Stepwise editing of an antibody Fv against a winged helix-turn-helix protein

The target was a winged helix-turn-helix domain-containing protein from Oceanospirillaceae, or possibly one domain of it.

Target sequence (residues cited without a prefix): MKRFTKKEHIIVHLIQRGQISSWEAIASYRHTRLSTVIHELRRAGASIKTVDEPHLGGTHARYLVLDRDSVINTLTPPMRERIEFLMKSANDGTY

Starting Fv (heavy chain H:, light chain L:, each numbered sequentially): VH: QVQLVQSGAEVKKPGASVKVSCKASGYTFTEYVIHWVRQAPGQGLEWMGYINIENGYTKYNEKFKGKATMTSDTSASTAYMELSSLRSDDTAVYYCARISEPDYQLYYWGQGTTVTVSS VL: DIVMTQSPSTLSASVGDRVTITCKASQSMYGLYAWYQQKPGKAPKLLISDESGLQSGVPSRFSGSGSGTEFTLTISSLQPDDFATYFCQQKLYSPITFGQGTKLEIK

Computed backbone of the complex, before any changes:
């Protein structure tokens, strides 16, 4: 089984939690280019809104998923299979 | 330059079908969905749905499920929308459209295809 | 579905006037909106986006604002080229919905 990419972890987070901030992407997944993933999803039809939120004397981007199915519908069959496996593994805790 | 060029006007009788084309140029066709929007005479704009060119997935406005079928031909950089079982209230201008960045709003529009359904 | 209700449906005004068109959404959608201009026989033209504001090539007399459920398009000093139909739009909840349009006519 291949390692899951940071992008795949971001997608699972979006599907399960409905949102993610740039801070959370760095802290949880060490992903410093969250906006690139978001742009790719939005080009493919995902319904995502960018909002700025305050953080420690500045602002950072937060991305809100307003239609969960719109994110799922961006996935190719191979990527959908990988994402579904990752979501099951994250829920199991034993893997 | 991004450009969407649509097929010409169509006149059809009730019960017929029509297939409108939207040829894309100036960008990588598979990277963006193609939206379809209709405008009945003297009326506002109605979103019909989109097709994801890369994976073939379609999202239809429920109003148009069973009426519209969206497809694409990647080798021709062309999206299609077929309307079946035409009725007089299907008379409208049909647009294809694509989003721009960083706005993610419908910025690039085809010139529109007028479909007239009359007996 | 998110209903976008525009007012007024028709607006008569003179060159030089300040005009305001209002769009109300049936629920708050984080200020997600766009404004389009459409002239007869032409496709809609994007004027204003919530993401980047005024589009390139759109005169600075056009402005948009909005929060919650209410969004406005303002033309500060109306010009002859501005007589057209204007639509608001929300894009992130399926189905994408437009306002019914405001026809801006010369008085």
């Amino acid at each position: 089984m291949k390692r899951f990419t940071k992008k795949e972890h971001i997608i699972v987070h979006l599907i399960q939690r409905g949102q993610i901030s740039s801070w959370e992407a760095i802290a949880s997944y060490r992903h410093t280019r969250l906006s690139t993933v978001i742009h790719e999803l939005r080009r493919a039809g995902a319904s995502i809104k960018t909002v700025d939120e305050p953080h420690l004397g500045g602002t950072h981007a937060r991305y809100l998923v307003l239609d969960r199915d719109s994110v799922i519908n961006t996935l190719t069959p191979p990527m959908r299979e990988r994402i579904e496996f990752l979501m099951k593994s994250a829920n199991d805790g034993t893997y | 330059q991004v450009q969407l060029v649509q097929s010409g006007a169509e006149v059809k009788k009730p019960g017929a079908s029509v297939k409108v084309s939207c040829k894309a140029s100036g960008y990588t066709f598979t990277e963006y969905v193609i939206h379809w929007v209709r405008q009945a005479p003297g009326q506002g704009l109605e979103w019909m749905g989109y097709i994801n060119i890369e994976n073939g997935y379609t999202k239809y406005n429920e109003k148009f499920k069973g009426k519209a079928t969206m497809t694409s031909d990647t080798s021709a950089s062309t999206a299609y929308m077929e309307l079946s079982s035409l009725r007089s209230d299907d008379t409208a201008v049909y647009y294809c459209a694509r989003i721009s960045e960083p706005d993610y709003q419908l910025y690039y529009w085809g010139q529109g295809t007028t479909v007239t359904v009359s007996s | 579905d998110i209903v976008m209700t525009q007012s007024p449906s028709t607006l008569s005004a003179s060159v030089g006037d300040r005009v305001t068109i209002t769009c109300k959404a049936s629920q708050s959608m984080y200020g997600l909106y766009a404004w389009y201009q459409q002239k007869p026989g032409k496709a809609p033209k994007l004027l204003i986006s919530d993401e980047s504001g005024l589009q390139s090539g759109v005169p600075s007399r056009f402005s948009g604002s909005g929060s919650g459920t209410e969004f406005t398009l303002t033309i500060s000093s109306l010009q002859p080229d501005d007589f057209a139909t204007y639509f608001c739009q929300q894009k992130l909840y399926s189905p994408i919905t437009f306002g019914q349009g405001t026809k801006l006519e010369i008085k």

All structures and binding outcomes reported here were predicted computationally, and none was measured in an assay.

The first step changed H:Glu54 to Gln, and predicted binding was reduced relative to the starting design, which remained the reference, the best design so far. The glutamate had only grazed target Thr76, yet the variant could not be placed with confidence. Its charge may have mattered, although no contact showed how.

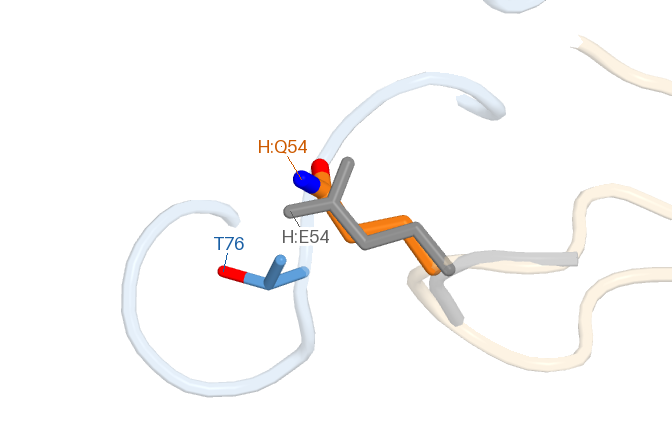
H:Glu54 to Gln beside Thr76, with the old side chain in gray, the new one in orange and the target in blue. Here and below, any dashes link polar atoms that lie close in one sampled model; the discussion ignores those that don't recur across predictions.

Changing H:Tyr50 to Thr, H:Tyr104 to Arg and L:Glu51 to Leu gave a design inferior by the score, with no reliable pose. In the reference, H:Tyr50 made marginal contacts, H:Tyr104 lay against His39 and Arg42, and L:Glu51 formed a salt bridge with Arg42. Removing that counter-charge while adding a nearby arginine plausibly caused repulsion, but the edits were not tested separately.

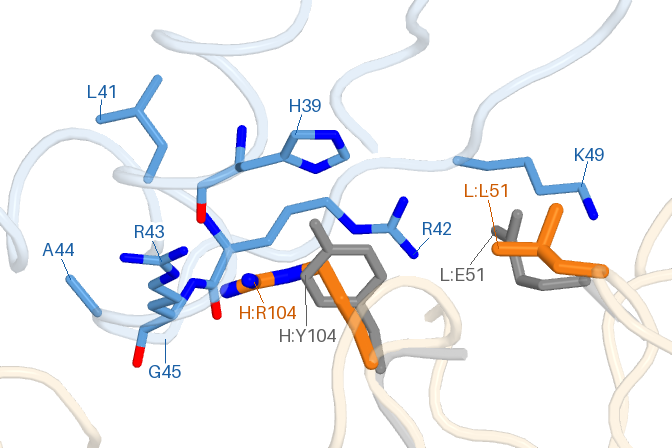
H:Tyr104 to Arg and L:Glu51 to Leu, overlaid on the reference pose near His39, Arg42 and Lys49.

With H:Tyr57 to Glu, the modelled interface deteriorated. The ring had rested on Asn73, and without it the Fv's placement became uncertain. A flexible, charged side chain probably could not replace that broad packing surface.

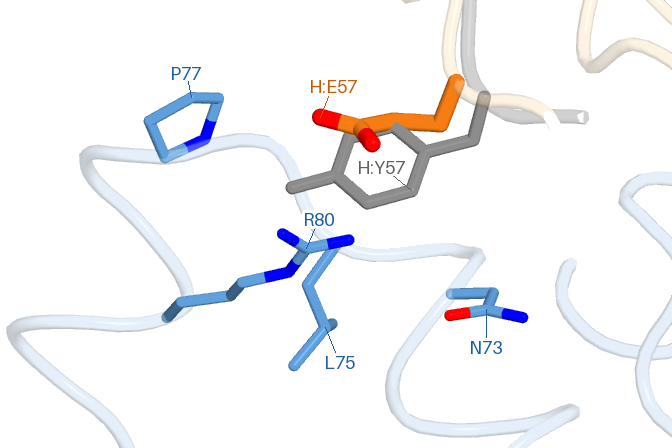
H:Tyr57 to Glu near Asn73, Leu75, Pro77 and Arg80.

The next step changed H:Tyr104 to Gln in CDR-H3, and predicted binding was greatly improved. The tyrosine had hydrogen-bonded to His39 and packed against His39 and Arg42. Glutamine gave up His39, stayed against Arg42, and hydrogen-bonded to both Arg42 and the backbone of Ile48. Its slimmer amide, both donor and acceptor, appeared better suited to this site between helix and strand. Elsewhere, H:Tyr50 gained a hydrogen bond to the Gly45 backbone, and L:Lys91 no longer sat near the like-charged Arg42. This design became the reference.

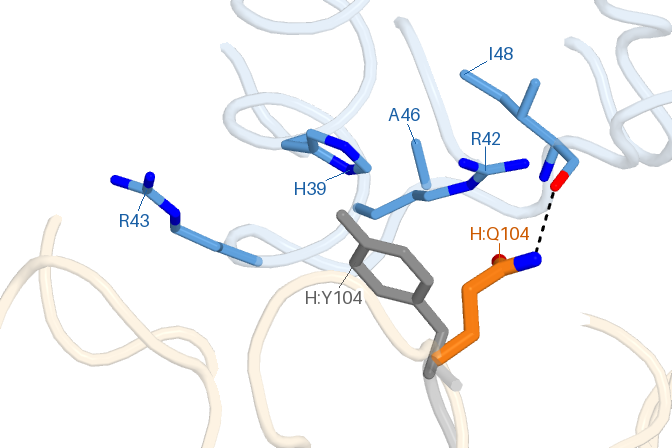
H:Tyr104 to Gln among His39, Arg42 and Ile48.

Editing L:Leu92 to Tyr in CDR-L3 left predicted binding essentially unchanged. Either side chain packed against Leu66, while H:Tyr50 lost its bond to Gly45. The position seemed to accommodate a ring, but the edit was not retained.

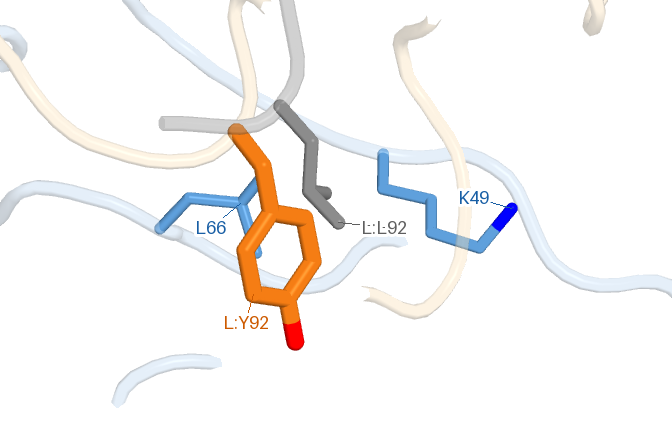
L:Leu92 to Tyr beside Lys49 and Leu66.

When H:Val33 to Ile, H:Glu101 to Asp and L:Leu32 to Tyr were combined, the modelled interface deteriorated sharply. H:Ile33 kept the valine's contacts with Arg43, Ala44 and Gly45, and L:Tyr32 settled against Lys49. H:Asp101, however, engaged His39 instead of forming the salt bridge with Arg43. Hydrogen bonds from H:Tyr50 to Gly45 and H:Gln104 to Arg42 also disappeared. These losses may have outweighed the gains, including a backbone bond from L:Leu92 to Ser47, but no single edit could be blamed.

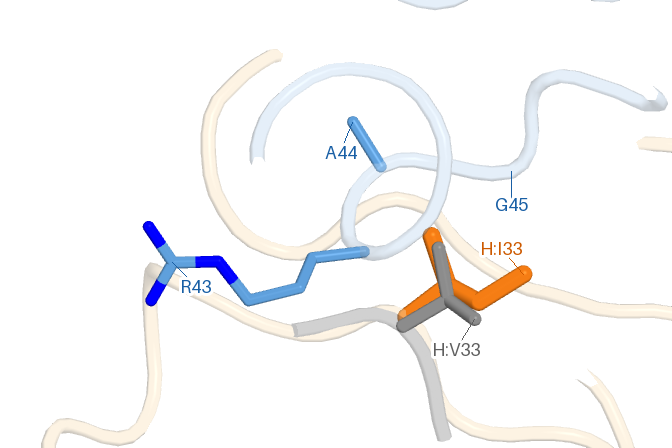
H:Val33 to Ile beside Arg43, Ala44 and Gly45.

A design carrying H:Glu31 to Asp, H:Tyr32 to Phe and H:Glu54 to Lys was inferior by the score. H:Phe32 still lay against Arg43 and H:Lys54 against Thr76, but the shorter H:Asp31 lost the salt bridge with Arg43. That loss or the charge reversal may have been responsible, and a new salt bridge between L:Asp50 and Lys49 did not compensate.

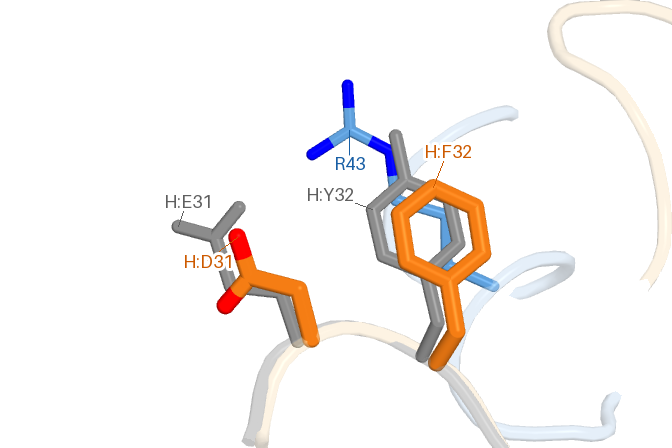
H:Glu31 to Asp and H:Tyr32 to Phe around Arg43.

Changing L:Gly31 to Ser in CDR-L1 reduced predicted binding. Serine packed against Lys49, which glycine had only brushed, and L:Leu32 gained packing with Leu66. The contacts did not explain the decline; the loop may need glycine's backbone freedom.

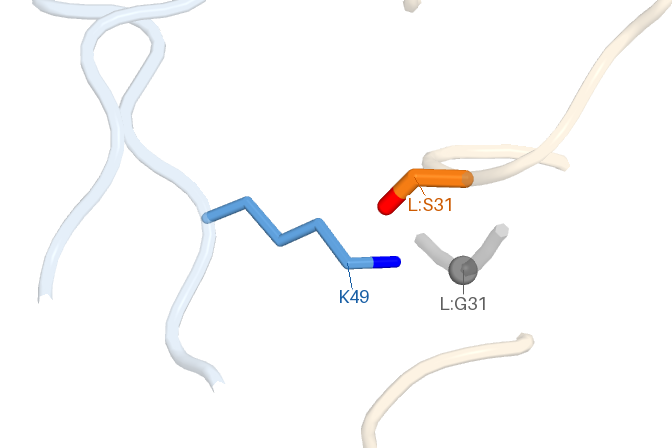
L:Gly31 to Ser beside Lys49.

After L:Tyr33 was changed to Phe, the modelled interface deteriorated. Neither residue consistently touched the target, but H:Tyr50 lost its bond to Gly45 while L:Leu32 gained packing with Leu66. Any role of the hydroxyl was presumably indirect.

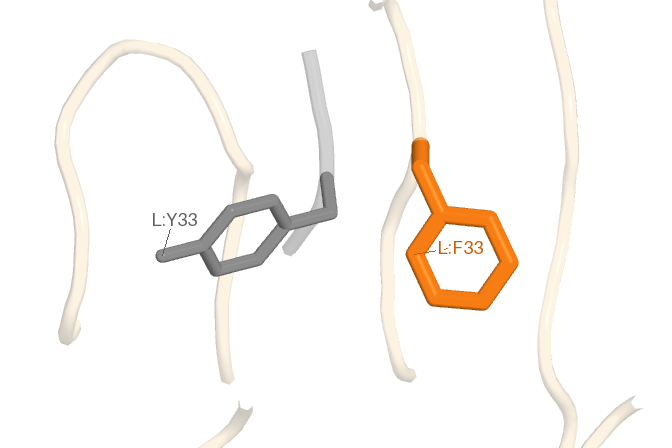
L:Tyr33 to Phe, with no target residue near enough to be drawn.

The edit H:Glu101 to Trp strongly reduced predicted binding, and no dependable pose emerged. Glutamate had paired with Arg43, whereas a bulky, neutral indole offered no counter-charge and may also have crowded the helix.

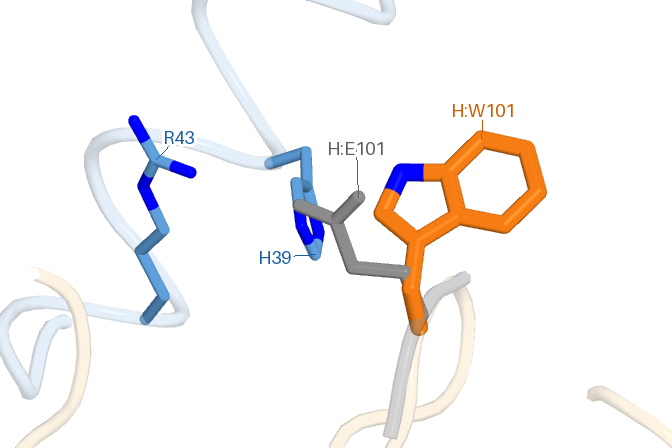
H:Glu101 to Trp near His39 and Arg43.

Together, H:Glu54 to Asp, H:Ile99 to Leu and L:Tyr30 to Leu were far inferior by the score. In the reference, H:Glu54 lay against Thr76, H:Ile99 skimmed Arg42 and Arg43, and L:Tyr30 met Lys49 through packing and a backbone hydrogen bond. The variant could not be positioned reliably, leaving the cause unresolved.

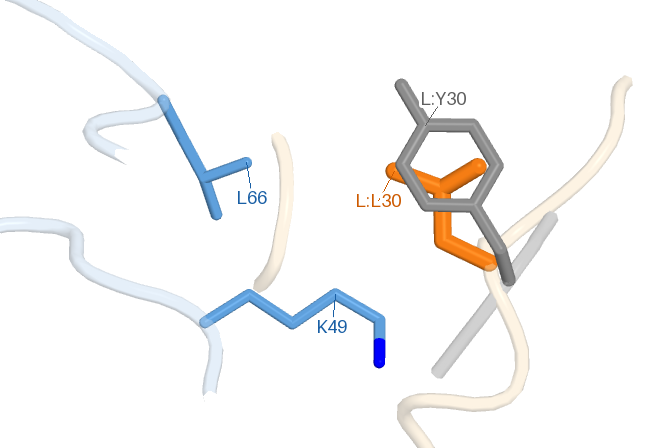
L:Tyr30 to Leu, overlaid on the reference pose near Lys49 and Leu66.

With H:Tyr50 to Phe, H:Glu101 to Asp and L:Leu92 to Phe, the modelled interface improved. H:Phe50 stayed against Gly45 without the hydroxyl's hydrogen bond, and H:Asp101 this time preserved the Arg43 salt bridge. L:Phe92 reached Lys49 as well as Leu66, and H:Ile99 now packed against Arg43. The H:Glu31 salt bridge and the bond from H:Gln104 to Arg42 were lost. Broader nonpolar packing may have outweighed these losses, although no edit was isolated. All three were carried into the new reference.

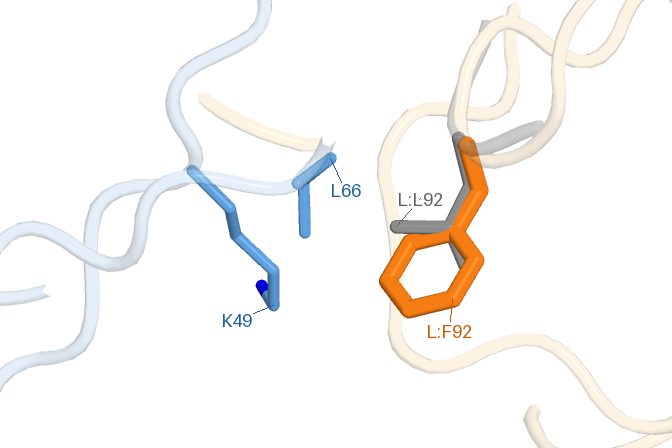
L:Leu92 to Phe beside Lys49 and Leu66.

Changing L:Asp50 to Gln in CDR-L2 greatly reduced predicted binding and left the pose uncertain. The aspartate's faint contact with Lys49 did not account for this, though longer-range attraction to the basic surface might have.

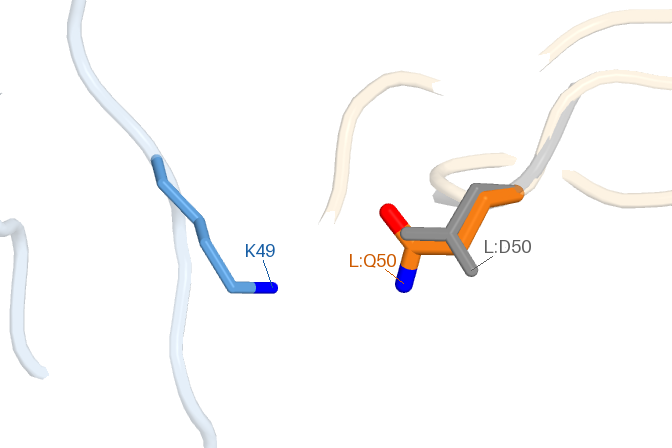
L:Asp50 to Gln, overlaid on the reference pose beside Lys49.

On editing H:Asn55 to Phe in CDR-H2, the modelled interface deteriorated severely. Asparagine had hydrogen-bonded to the backbone of Asn73, Thr74 and Leu75, where a helix gives way to a loop. Phenylalanine offered only packing, against Leu75, Thr76 and Pro77, and probably left those backbone groups without a partner. Contacts of H:Glu54 with Thr76 and L:Glu51 with Thr50 were also lost.

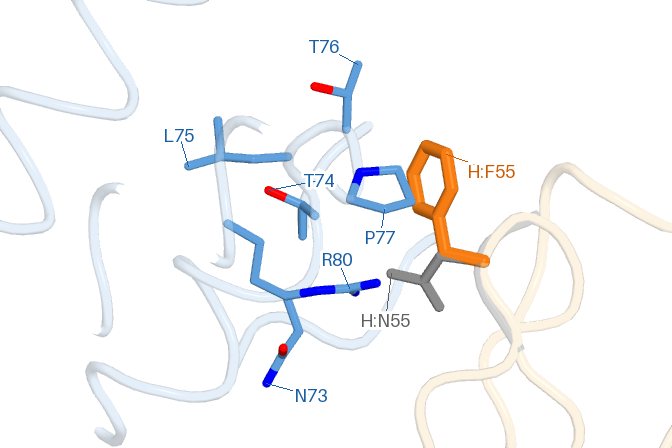
H:Asn55 to Phe along Asn73 to Pro77.

The step H:Pro102 to Ser left predicted binding about the same, and it was not adopted. Proline's packing against His39 faded, and H:Asp101 lost its salt bridge. In apparent compensation, H:Glu31 paired with Arg43 and H:Tyr32 hydrogen-bonded to His39.

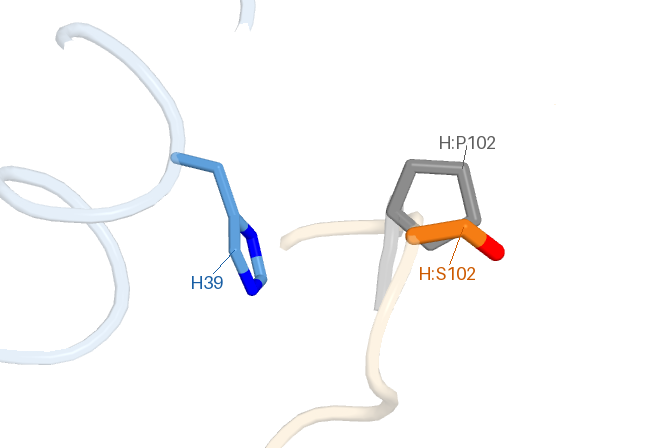
H:Pro102 to Ser beside His39.

Combining H:Phe50 to Tyr, H:Pro102 to Ser and L:Phe92 to Tyr proved inferior by the score. H:Tyr50 scarcely reached Gly45, H:Ser102 made no lasting contact, and L:Tyr92 kept Leu66 but not Lys49. H:Asn55 lost its bond to Thr74, and the H:Asp101 salt bridge vanished without replacement. Because the serine alone had been neutral, the tyrosines or the combination were the likelier cause.

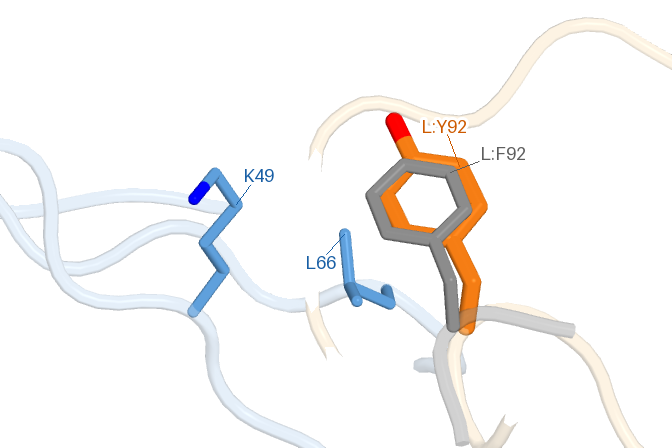
L:Phe92 to Tyr beside Lys49 and Leu66.

For H:Ile99 to Gln, predicted binding was effectively unchanged, and the reference stood. Packing against Arg43 gave way to glancing contacts with Arg42 and Arg43, suggesting that it had contributed little.

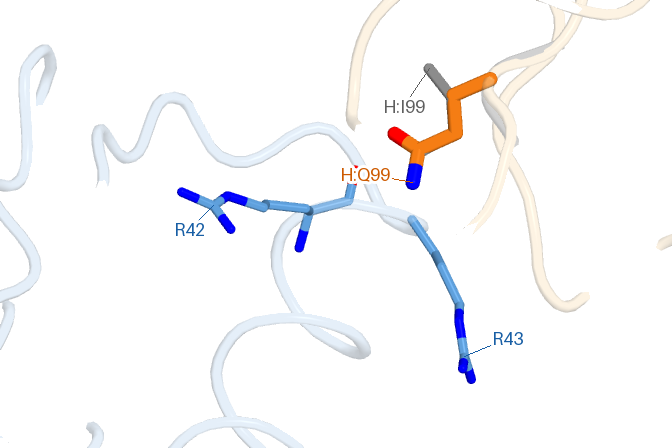
H:Ile99 to Gln near Arg42 and Arg43.

The edits H:Asn52 to Ser, H:Tyr57 to Phe and H:Ile99 to Leu sharply reduced predicted binding, and no trustworthy pose resulted. H:Asn52 had hydrogen-bonded to the Ala44 backbone and H:Tyr57 to Asn73. Shortening one and removing the other's hydroxyl could have broken both bonds, although a cost from the leucine could not be excluded.

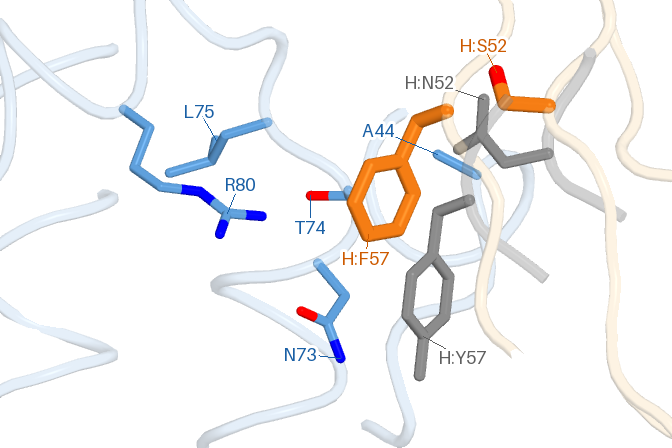
H:Tyr57 to Phe and H:Asn52 to Ser near Ala44 and Asn73.

The best design overall carried H:Tyr50 to Phe, H:Glu101 to Asp, H:Tyr104 to Gln and L:Leu92 to Phe. It was far superior to the start by the score, and its interface was predicted with moderate confidence.

Final Fv: VH: QVQLVQSGAEVKKPGASVKVSCKASGYTFTEYVIHWVRQAPGQGLEWMGFINIENGYTKYNEKFKGKATMTSDTSASTAYMELSSLRSDDTAVYYCARISDPDQQLYYWGQGTTVTVSS VL: DIVMTQSPSTLSASVGDRVTITCKASQSMYGLYAWYQQKPGKAPKLLISDESGLQSGVPSRFSGSGSGTEFTLTISSLQPDDFATYFCQQKFYSPITFGQGTKLEIK

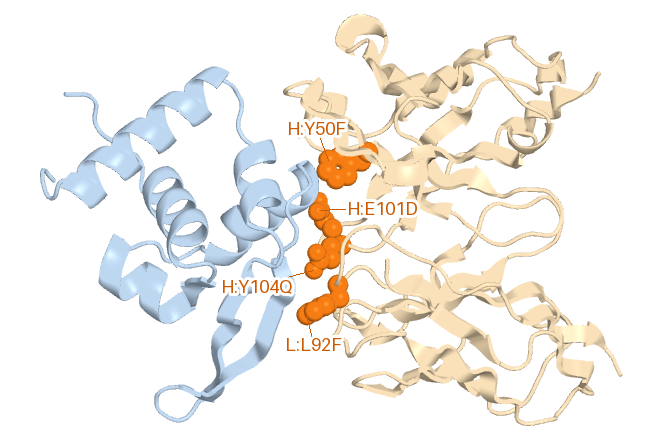
The final complex, with the target in pale blue, the Fv in pale orange and side chains that differ from the start as orange spheres.

Overall, the predictions favored a binder that met the target's arginines with acids and its exposed backbone with amides. Glutamine at H:104, beside Arg42 and the Ile48 backbone, gave the clearest gain. H:Asp101 paired with Arg43 and L:Glu51 with Arg42, while H:Asn52 bonded to the backbone at Ala44 and H:Asn55 from Asn73 to Leu75. H:Val33 and L:Tyr30 added main-chain hydrogen bonds to Arg43 and Lys49. Aromatic rings supplied packing: H:Tyr32 on Arg43, H:Tyr57 on Asn73, H:Phe50 on Gly45, and L:Phe92 on Lys49 and Leu66, with the phenylalanines supported only as part of a combined step.

The predictions tolerated glutamine at H:99 and serine at H:102 individually. They disfavored neutralizing H:Glu54 or L:Asp50, placing large aromatics at H:55 or H:101, replacing H:Tyr57 with an acid, and even conservative edits at L:Gly31 and L:Tyr33.